Designing a minibinder against a DUF2190 domain-containing protein

Target sequence, from a DUF2190 domain-containing protein: MLTNKRILVANYVAATAIASHQLVAYGDADDQIKTGTGTAGEKLLGASTDATAAIGERADVVLLGPTPVMYGGVVTRGDRIKADAQGRAVAAAEGDVSVGEALISGAVGDIGSVFIGR

Starting minibinder: SDELADTMRIIARMYANGEFGPYEIREIRDYVKELMRENPEFFKEVMKDGDDDEDTEMMREFLREMLRDQ

Predicted structure:
């Protein structure tokens, strides 16, 4: 199974608590991340791994490649992906900034698979 | 598998669109070589001529570029 075979992973300081399989954005400082919120114009960095991080701890973030992500709504394979208010993957509409593409279909609460990358 | 095919299609499209810098291309080349070692039948099938749609042709050309000796 390809879901955990990532291309690029980096390490960042958690500015918010980071849950497993969550979409994340840059925090306010250069080396920081925070949970994605789906705010208009938000640029997502990538997705956390199965590890969690408390505020101030370091978290691994998948920057490029396939990885598990919690779904926050109905997602169809091939959808462009953005965050909802809890950092979960939801289908992006035309004009939304997206973080990647869904590799499998699913519904709210599923752990799906997203190719993270521009 | 469908996930492998989709992943390769996405990478090939990003490459064709010029979305990767030199560092990323090095990482992607290594990633593709590992996937080929693990999935020989998928890549053998993609490399056969005869198709067909733009995505398959794009993927084949991408693979030729990734496998070319320096």
């Amino acid at each position: 199974m390809l879901t955990n075979k990532r291309i690029l992973v980096a390490n960042y300081v958690a500015a918010t608590a980071i849950a497993s399989h969550q979409l994340v954005a840059y925090g306010d400082a250069d080396d920081q991340i925070k949970t994605g919120t789906g705010t208009a114009g938000e640029k997502l960095l990538g997705a956390s791994t199965d590890a969690t991080a408390a505020i101030g701890e370091r978290a691994d973030v998948v920057l490029l490649g396939p990885t598990p992500v919690m779904y926050g709504g109905v997602v169809t394979r091939g959808d462009r992906i953005k965050a909802d208010a809890q950092g979960r993957a939801v289908a992006a509409a035309e004009g939304d900034v997206s973080v990647g593409e869904a590799l499998i279909s699913g519904a709210v609460g599923d752990i799906g698979s997203v190719f993270i990358g521009r | 598998s469908d996930e492998l095919a989709d992943t390769m299609r996405i990478i090939a499209r990003m490459y064709a669109n010029g979305e990767f810098g030199p560092y990323e291309i090095r990482e992607i080349r290594d990633y593709v070589k590992e996937l080929m070692r693990e999935n020989p039948e998928f890549f053998k099938e993609v490399m056969k001529d005869g198709d067909d749609d733009e995505d398959t042709e794009m993927m084949r050309e991408f693979l030729r570029e990734m496998l070319r000796d320096q």

All structures and binding outcomes described here are computational predictions, and none has been measured in an experiment.

Round 1. Three binder changes come together: Asp6 to Gln in helix 1, and Tyr31 to Ile and Glu38 to Asp in helix 2. The variant underperforms the starting design in silico by a wide margin and is dropped. Originally, Asp6 forms a salt bridge with target Arg77, and Glu38 with target Lys5. Tyr31 lies against target Lys5, Arg6 and Ile7 and hydrogen-bonds to the Lys5 backbone. The variant cannot be placed reliably on the target, so its new contacts are unknown, and the loss cannot be assigned to any one change.

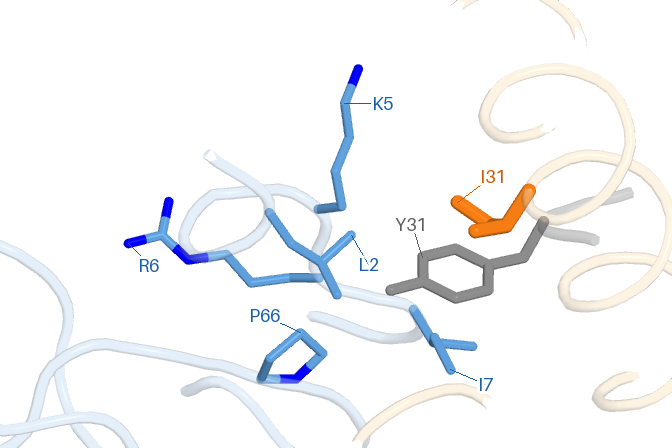
Binder Tyr31 to Ile, with the old side chain in gray, the new one in orange, and target Leu2, Lys5, Arg6, Ile7 and Pro66 in blue. The close-ups each come from a single predicted structure, whose polar contacts are dashed; a bond that most other predictions lack is treated as absent in the text.

Round 2. Changing binder Ile28 to Val, in helix 2, is predicted to strengthen binding. Both side chains rest against target Ile7, and valine keeps the branched, hydrophobic shape while being one carbon smaller. Elsewhere, binder Glu34 loses its contact with target Lys5. These contacts do not explain the gain. The Val28 variant becomes the working design.

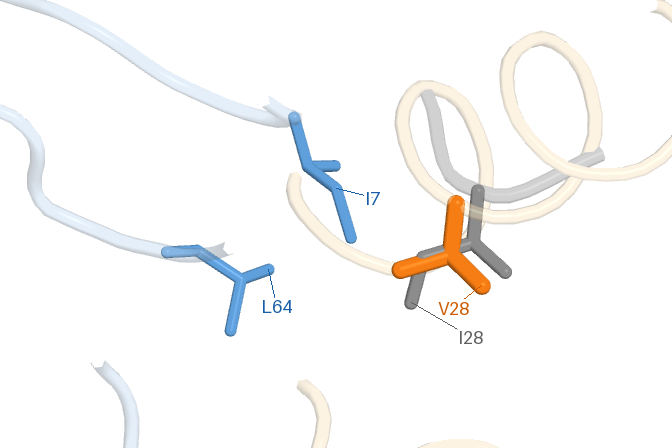
Binder Ile28 to Val, shown with target Ile7 and Leu64.

Round 3. Binder Glu27 to Arg, also in helix 2, leaves predicted binding about the same. Glutamate only grazes target Ile7 and Leu8, whereas arginine settles against both and hydrogen-bonds to the Ile7 backbone. Meanwhile, binder Asp2 gains a salt bridge with target Arg77, and binder Arg13 loses one with target Glu101. The gains and the loss may offset each other. The working design keeps Glu27.

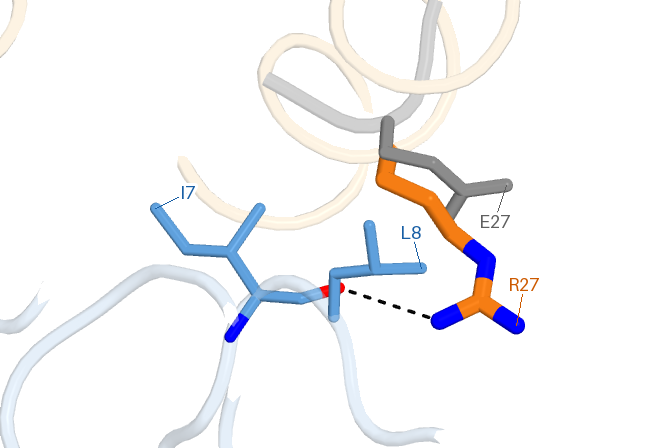
Binder Glu27 to Arg, beside target Ile7 and Leu8.

Round 4. With binder Glu27 to Leu, the design performs on a par with the working design in silico. Leucine makes a fuller contact with target Leu8 than glutamate does, as suits a pair of hydrophobic side chains. Elsewhere, binder Glu34 regains target Lys5, while binder Glu3 moves from target Leu103 to Ile104 and loses its hydrogen bond to Ser113. The rearrangement brings no clear benefit, and the change is not kept.

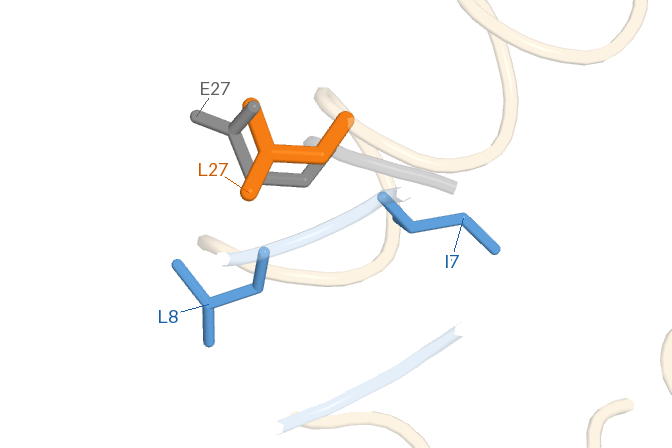
Binder Glu27 to Leu, with target Ile7 and Leu8.

Round 5. Binder Thr7 to Ile, in helix 1, outperforms the working design in silico. Threonine touches target Leu2 and Phe115; isoleucine keeps both and also reaches Pro66 and Leu103. These neighbors are all nonpolar, so a larger side chain without a hydroxyl probably fills the patch better. The gain comes even though binder Glu3 loses its contacts with target Leu103 and Ser113, and binder Ile11 loses target Ile7. Binder Glu34 also returns to target Lys5. Ile7 joins Val28 in the working design.

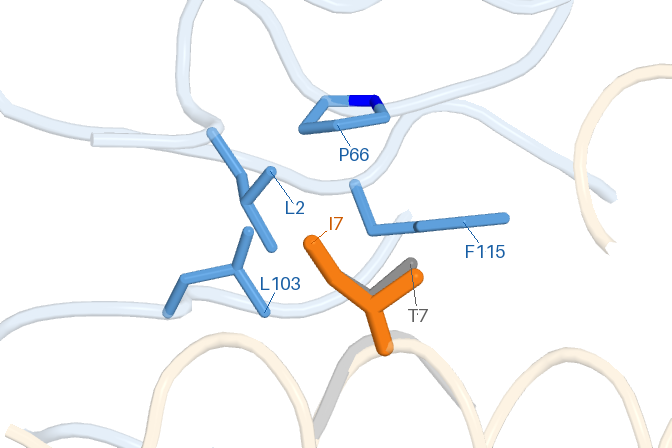
Binder Thr7 to Ile, among target Leu2, Pro66, Leu103 and Phe115.

Round 6. Changing binder Tyr23 to Arg, in helix 2, makes little difference to predicted binding. Tyrosine sits against target Leu8, which arginine only brushes, and binder Glu27 loses its own contact with that leucine. Since loosening these contacts costs so little, target Leu8 seems to be a secondary part of the site. Tyr23 stays.

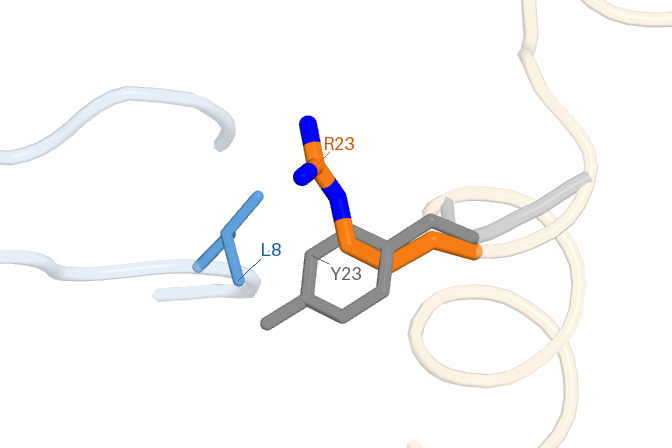
Binder Tyr23 to Arg, next to target Leu8.

Round 7. Binder Met14 to Tyr, in helix 1, roughly matches the working design in silico. Methionine contacts target Gly117, while tyrosine spreads across Phe115, Gly117 and Arg118 and hydrogen-bonds to the Arg118 backbone. The added contacts bring no evident advantage, perhaps because a hydrogen bond to the target can simply replace one to water. Met14 is retained.

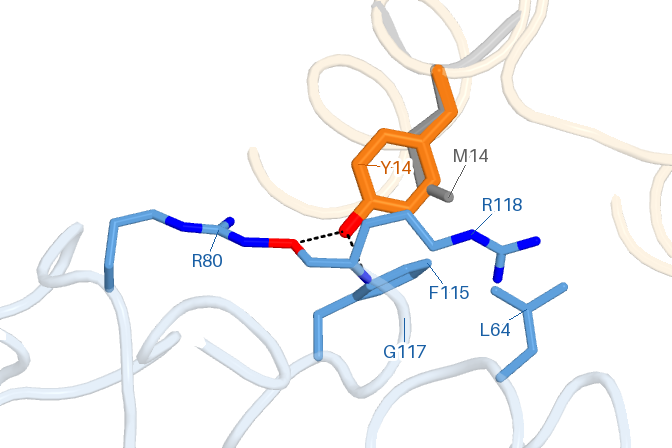
Binder Met14 to Tyr, with target Leu64, Arg80, Phe115, Gly117 and Arg118.

Round 8. Binder Glu27 to Phe is predicted neither to strengthen nor to weaken binding appreciably. In the current working design, glutamate already leans on target Leu8, and phenylalanine does the same. Trading a negative charge for an aromatic ring finds no new partner, which suggests that this position is not selective about its chemistry. The change is set aside.

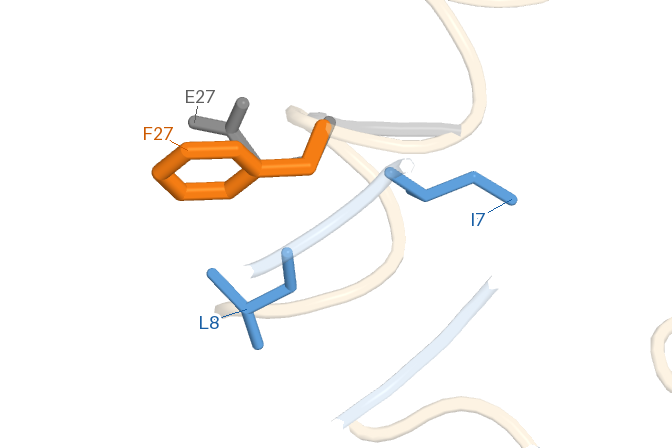
Binder Glu27 to Phe, alongside target Ile7 and Leu8.

Round 9. After binder Glu34 to Asp, in helix 2, predicted binding is essentially unchanged. Glutamate lies along target Lys5 and forms a salt bridge with it, whereas the shorter aspartate hardly reaches the lysine. This bridge appears dispensable by itself, possibly because binder Glu38 also pairs with Lys5. The working design keeps Glu34.

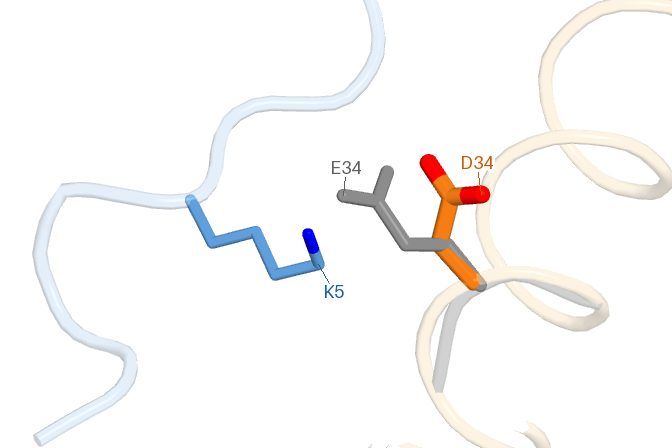
Binder Glu34 to Asp, near target Lys5.

Round 10. Binder Tyr31 to Gln is predicted to weaken binding greatly. Tyrosine covers target Lys5, Arg6 and Ile7 and hydrogen-bonds to the Lys5 backbone; glutamine keeps only the Ile7 contact. The losses extend along helix 2, where binder Glu34 no longer rests on target Lys5 and binder Leu35 parts from target Leu2. The tyrosine probably anchors this stretch of the helix. Glutamine can form hydrogen bonds too, but it lacks the ring's reach and broad surface. Tyr31 remains.

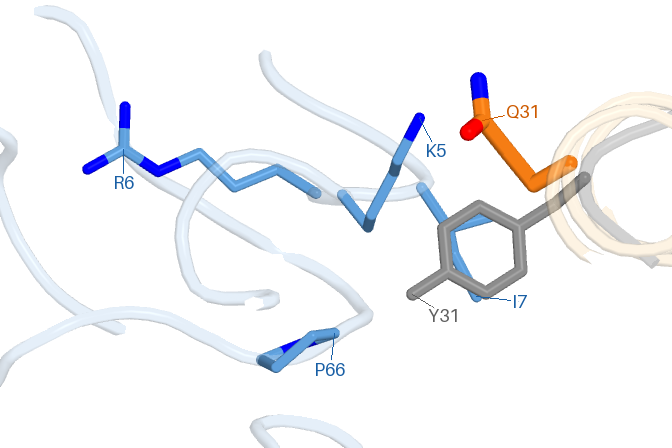
Binder Tyr31 to Gln, with target Lys5, Arg6, Ile7 and Pro66.

Round 11. Changing binder Ile11 to Val, in helix 1, gives a near tie in silico. Both residues contact target Phe115, and with valine in place, binder Met14 also reaches that ring. The methionine may make up for the lost carbon, or the smaller hydrophobic side chain may simply be enough. The change is not carried forward.

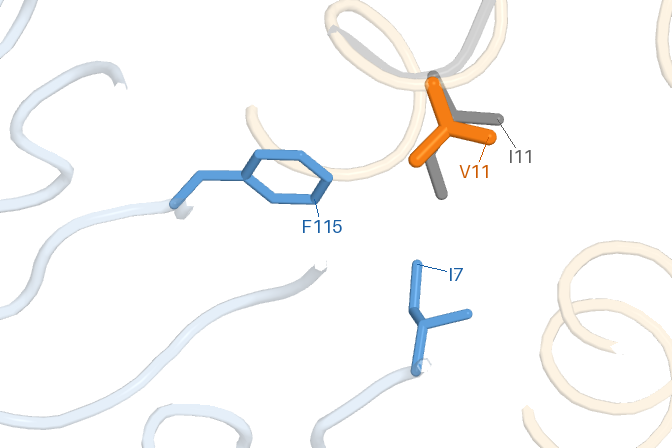
Binder Ile11 to Val, shown with target Ile7 and Phe115.

Round 12. The binder changes Ile7 to Thr, Glu34 to Arg and Glu38 to Asp are made together, and the variant heavily underperforms in silico. Threonine keeps target Pro66 and Phe115 but loses Leu2 and Leu103. The salt bridges to target Lys5 disappear, as Arg34 only skims target Arg6 and Asp38 has no lasting partner. The binder also shifts on the target, and its Glu3 loses hydrogen bonds to target Leu2 and Thr3. Reversing round 5 probably contributes, as may the loss of charge pairing around Lys5, but this round cannot separate the effects. All three changes are discarded.

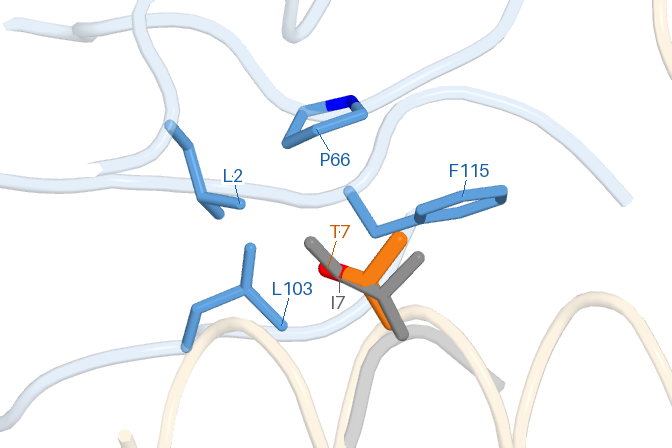
Binder Ile7 to Thr, among target Leu2, Pro66, Leu103 and Phe115.

Round 13. Binder Met14 to Pro is predicted to weaken binding. The contact at this position moves from target Gly117 to Arg118, which binder Phe20 now touches as well. The likelier cause lies within the binder: proline has no backbone amide hydrogen and tends to distort a helix. That reading fits round 7, where the same position accepts tyrosine, a larger residue with an ordinary backbone. Met14 stays.

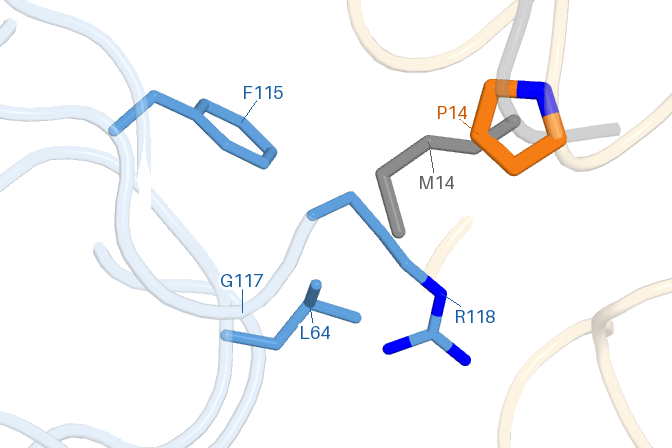
Binder Met14 to Pro, with target Leu64, Phe115, Gly117 and Arg118.

Round 14. With binder Glu27 to Thr, predicted binding holds about level. Threonine touches target Ile7 in place of glutamate's contact with Leu8, and binder Ile11 also regains target Ile7. Position 27 has now accepted positive, aliphatic, aromatic and small polar side chains with little effect. The working design is unchanged.

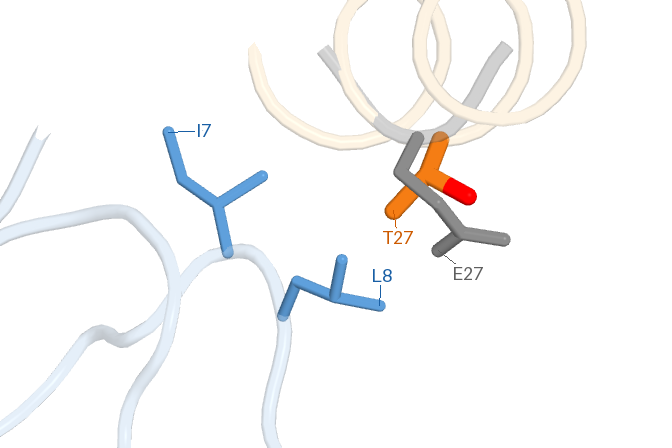
Binder Glu27 to Thr, beside target Ile7 and Leu8.

Round 15. Binder Ile11 to Leu performs much like the working design in silico. Isoleucine contacts target Phe115, while leucine, which branches farther from the backbone, spans both Phe115 and target Ile7. At the same time, binder Tyr31 loses its contact with target Arg6, which may cancel the benefit. The variant is not adopted.

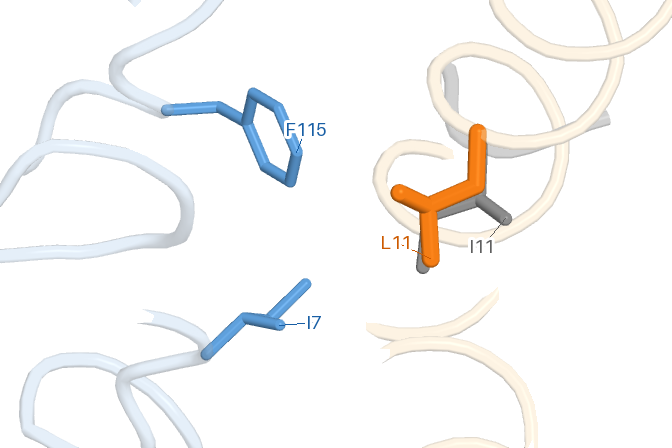
Binder Ile11 to Leu, with target Ile7 and Phe115.

Round 16. This round combines binder Ile11 to Leu, Glu27 to Arg and Val46 to Leu. Together they outperform the working design in silico. Leu11 adds target Ile7 to the existing Phe115 contact, and Arg27 keeps target Leu8 while adding a hydrogen bond to the backbone of target Ile7. Position 46, in helix 3, has no persistent contact with the target before or after. Leu11 and Arg27 are each neutral alone, in rounds 15 and 3, although the latter uses an earlier working design. Small effects may add up, or Leu46 may help the binder's own fold, so no single change earns the credit. All three enter the working design.

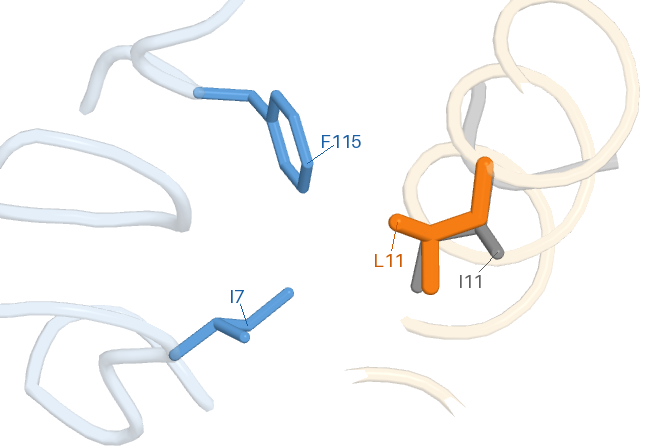
Binder Ile11 to Leu, one of this round's changes, with target Ile7 and Phe115.

Round 17. Changing binder Tyr31 to Val sharply weakens predicted binding. Valine still touches target Lys5, but it loses the hydrogen bond to that residue's backbone and the contact with target Ile7. Elsewhere, binder Glu3 picks up target Leu103 and Ser113, and binder Met14 moves from target Gly117 to Phe115, without making up the loss. Neither polar glutamine nor hydrophobic valine stands in for tyrosine, which suggests that the site favors its combination of reach, flat surface and hydrogen bonding. The change is rejected.

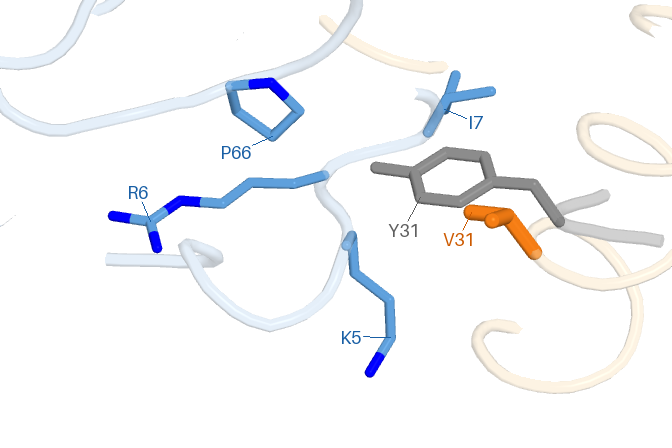
Binder Tyr31 to Val, with target Lys5, Arg6, Ile7 and Pro66.

The best design overall is the one from round 16, carrying Thr7 to Ile, Ile11 to Leu, Glu27 to Arg, Ile28 to Val and Val46 to Leu. It far outperforms the starting design in silico, and its interface is predicted with confidence.

Final minibinder: SDELADIMRILARMYANGEFGPYEIRRVRDYVKELMRENPEFFKELMKDGDDDEDTEMMREFLREMLRDQ

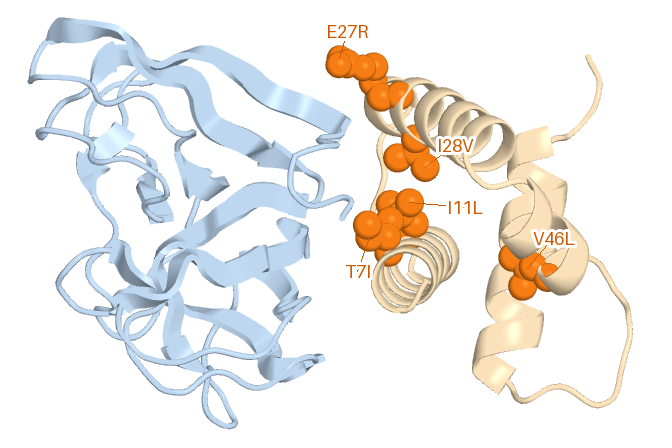
The whole final complex, with the target in pale blue, the binder in pale orange and the side chains that differ from the start as orange spheres.

Against this target, the predictions favor a hydrophobic face on binder helix 1 and a tyrosine anchor on helix 2. At binder position 7, isoleucine is preferred to threonine against target Leu2, Pro66 and Phe115. Binder Ile10 and Leu11 extend the cover over Phe115, with isoleucine, valine and leucine about equal at position 11 when compared singly. Binder Tyr31 is the clearest residue to preserve, lying across target Lys5 and Ile7 and hydrogen-bonding to the Lys5 backbone. Valine is favored over isoleucine at binder position 28, for reasons the contacts do not reveal, and Leu11, Arg27 and Leu46 are supported only as a set.

Around this center, the favored design matches the target's charges. Binder Asp6 pairs with target Arg77, binder Arg9 with target Glu101, binder Glu19 with target Arg118, and binder Glu34 and Glu38 with target Lys5. Of these bridges, only that of Glu34 is tested alone, and it appears dispensable. Binder position 27 tolerates varied side chains, position 23 accepts arginine and position 14 accepts tyrosine. The predictions argue against smaller, nonaromatic replacements for binder Tyr31, threonine at position 7 and proline at position 14. Less certainly, since the evidence comes from combined changes, they also discourage stripping target Lys5 of its acidic partners.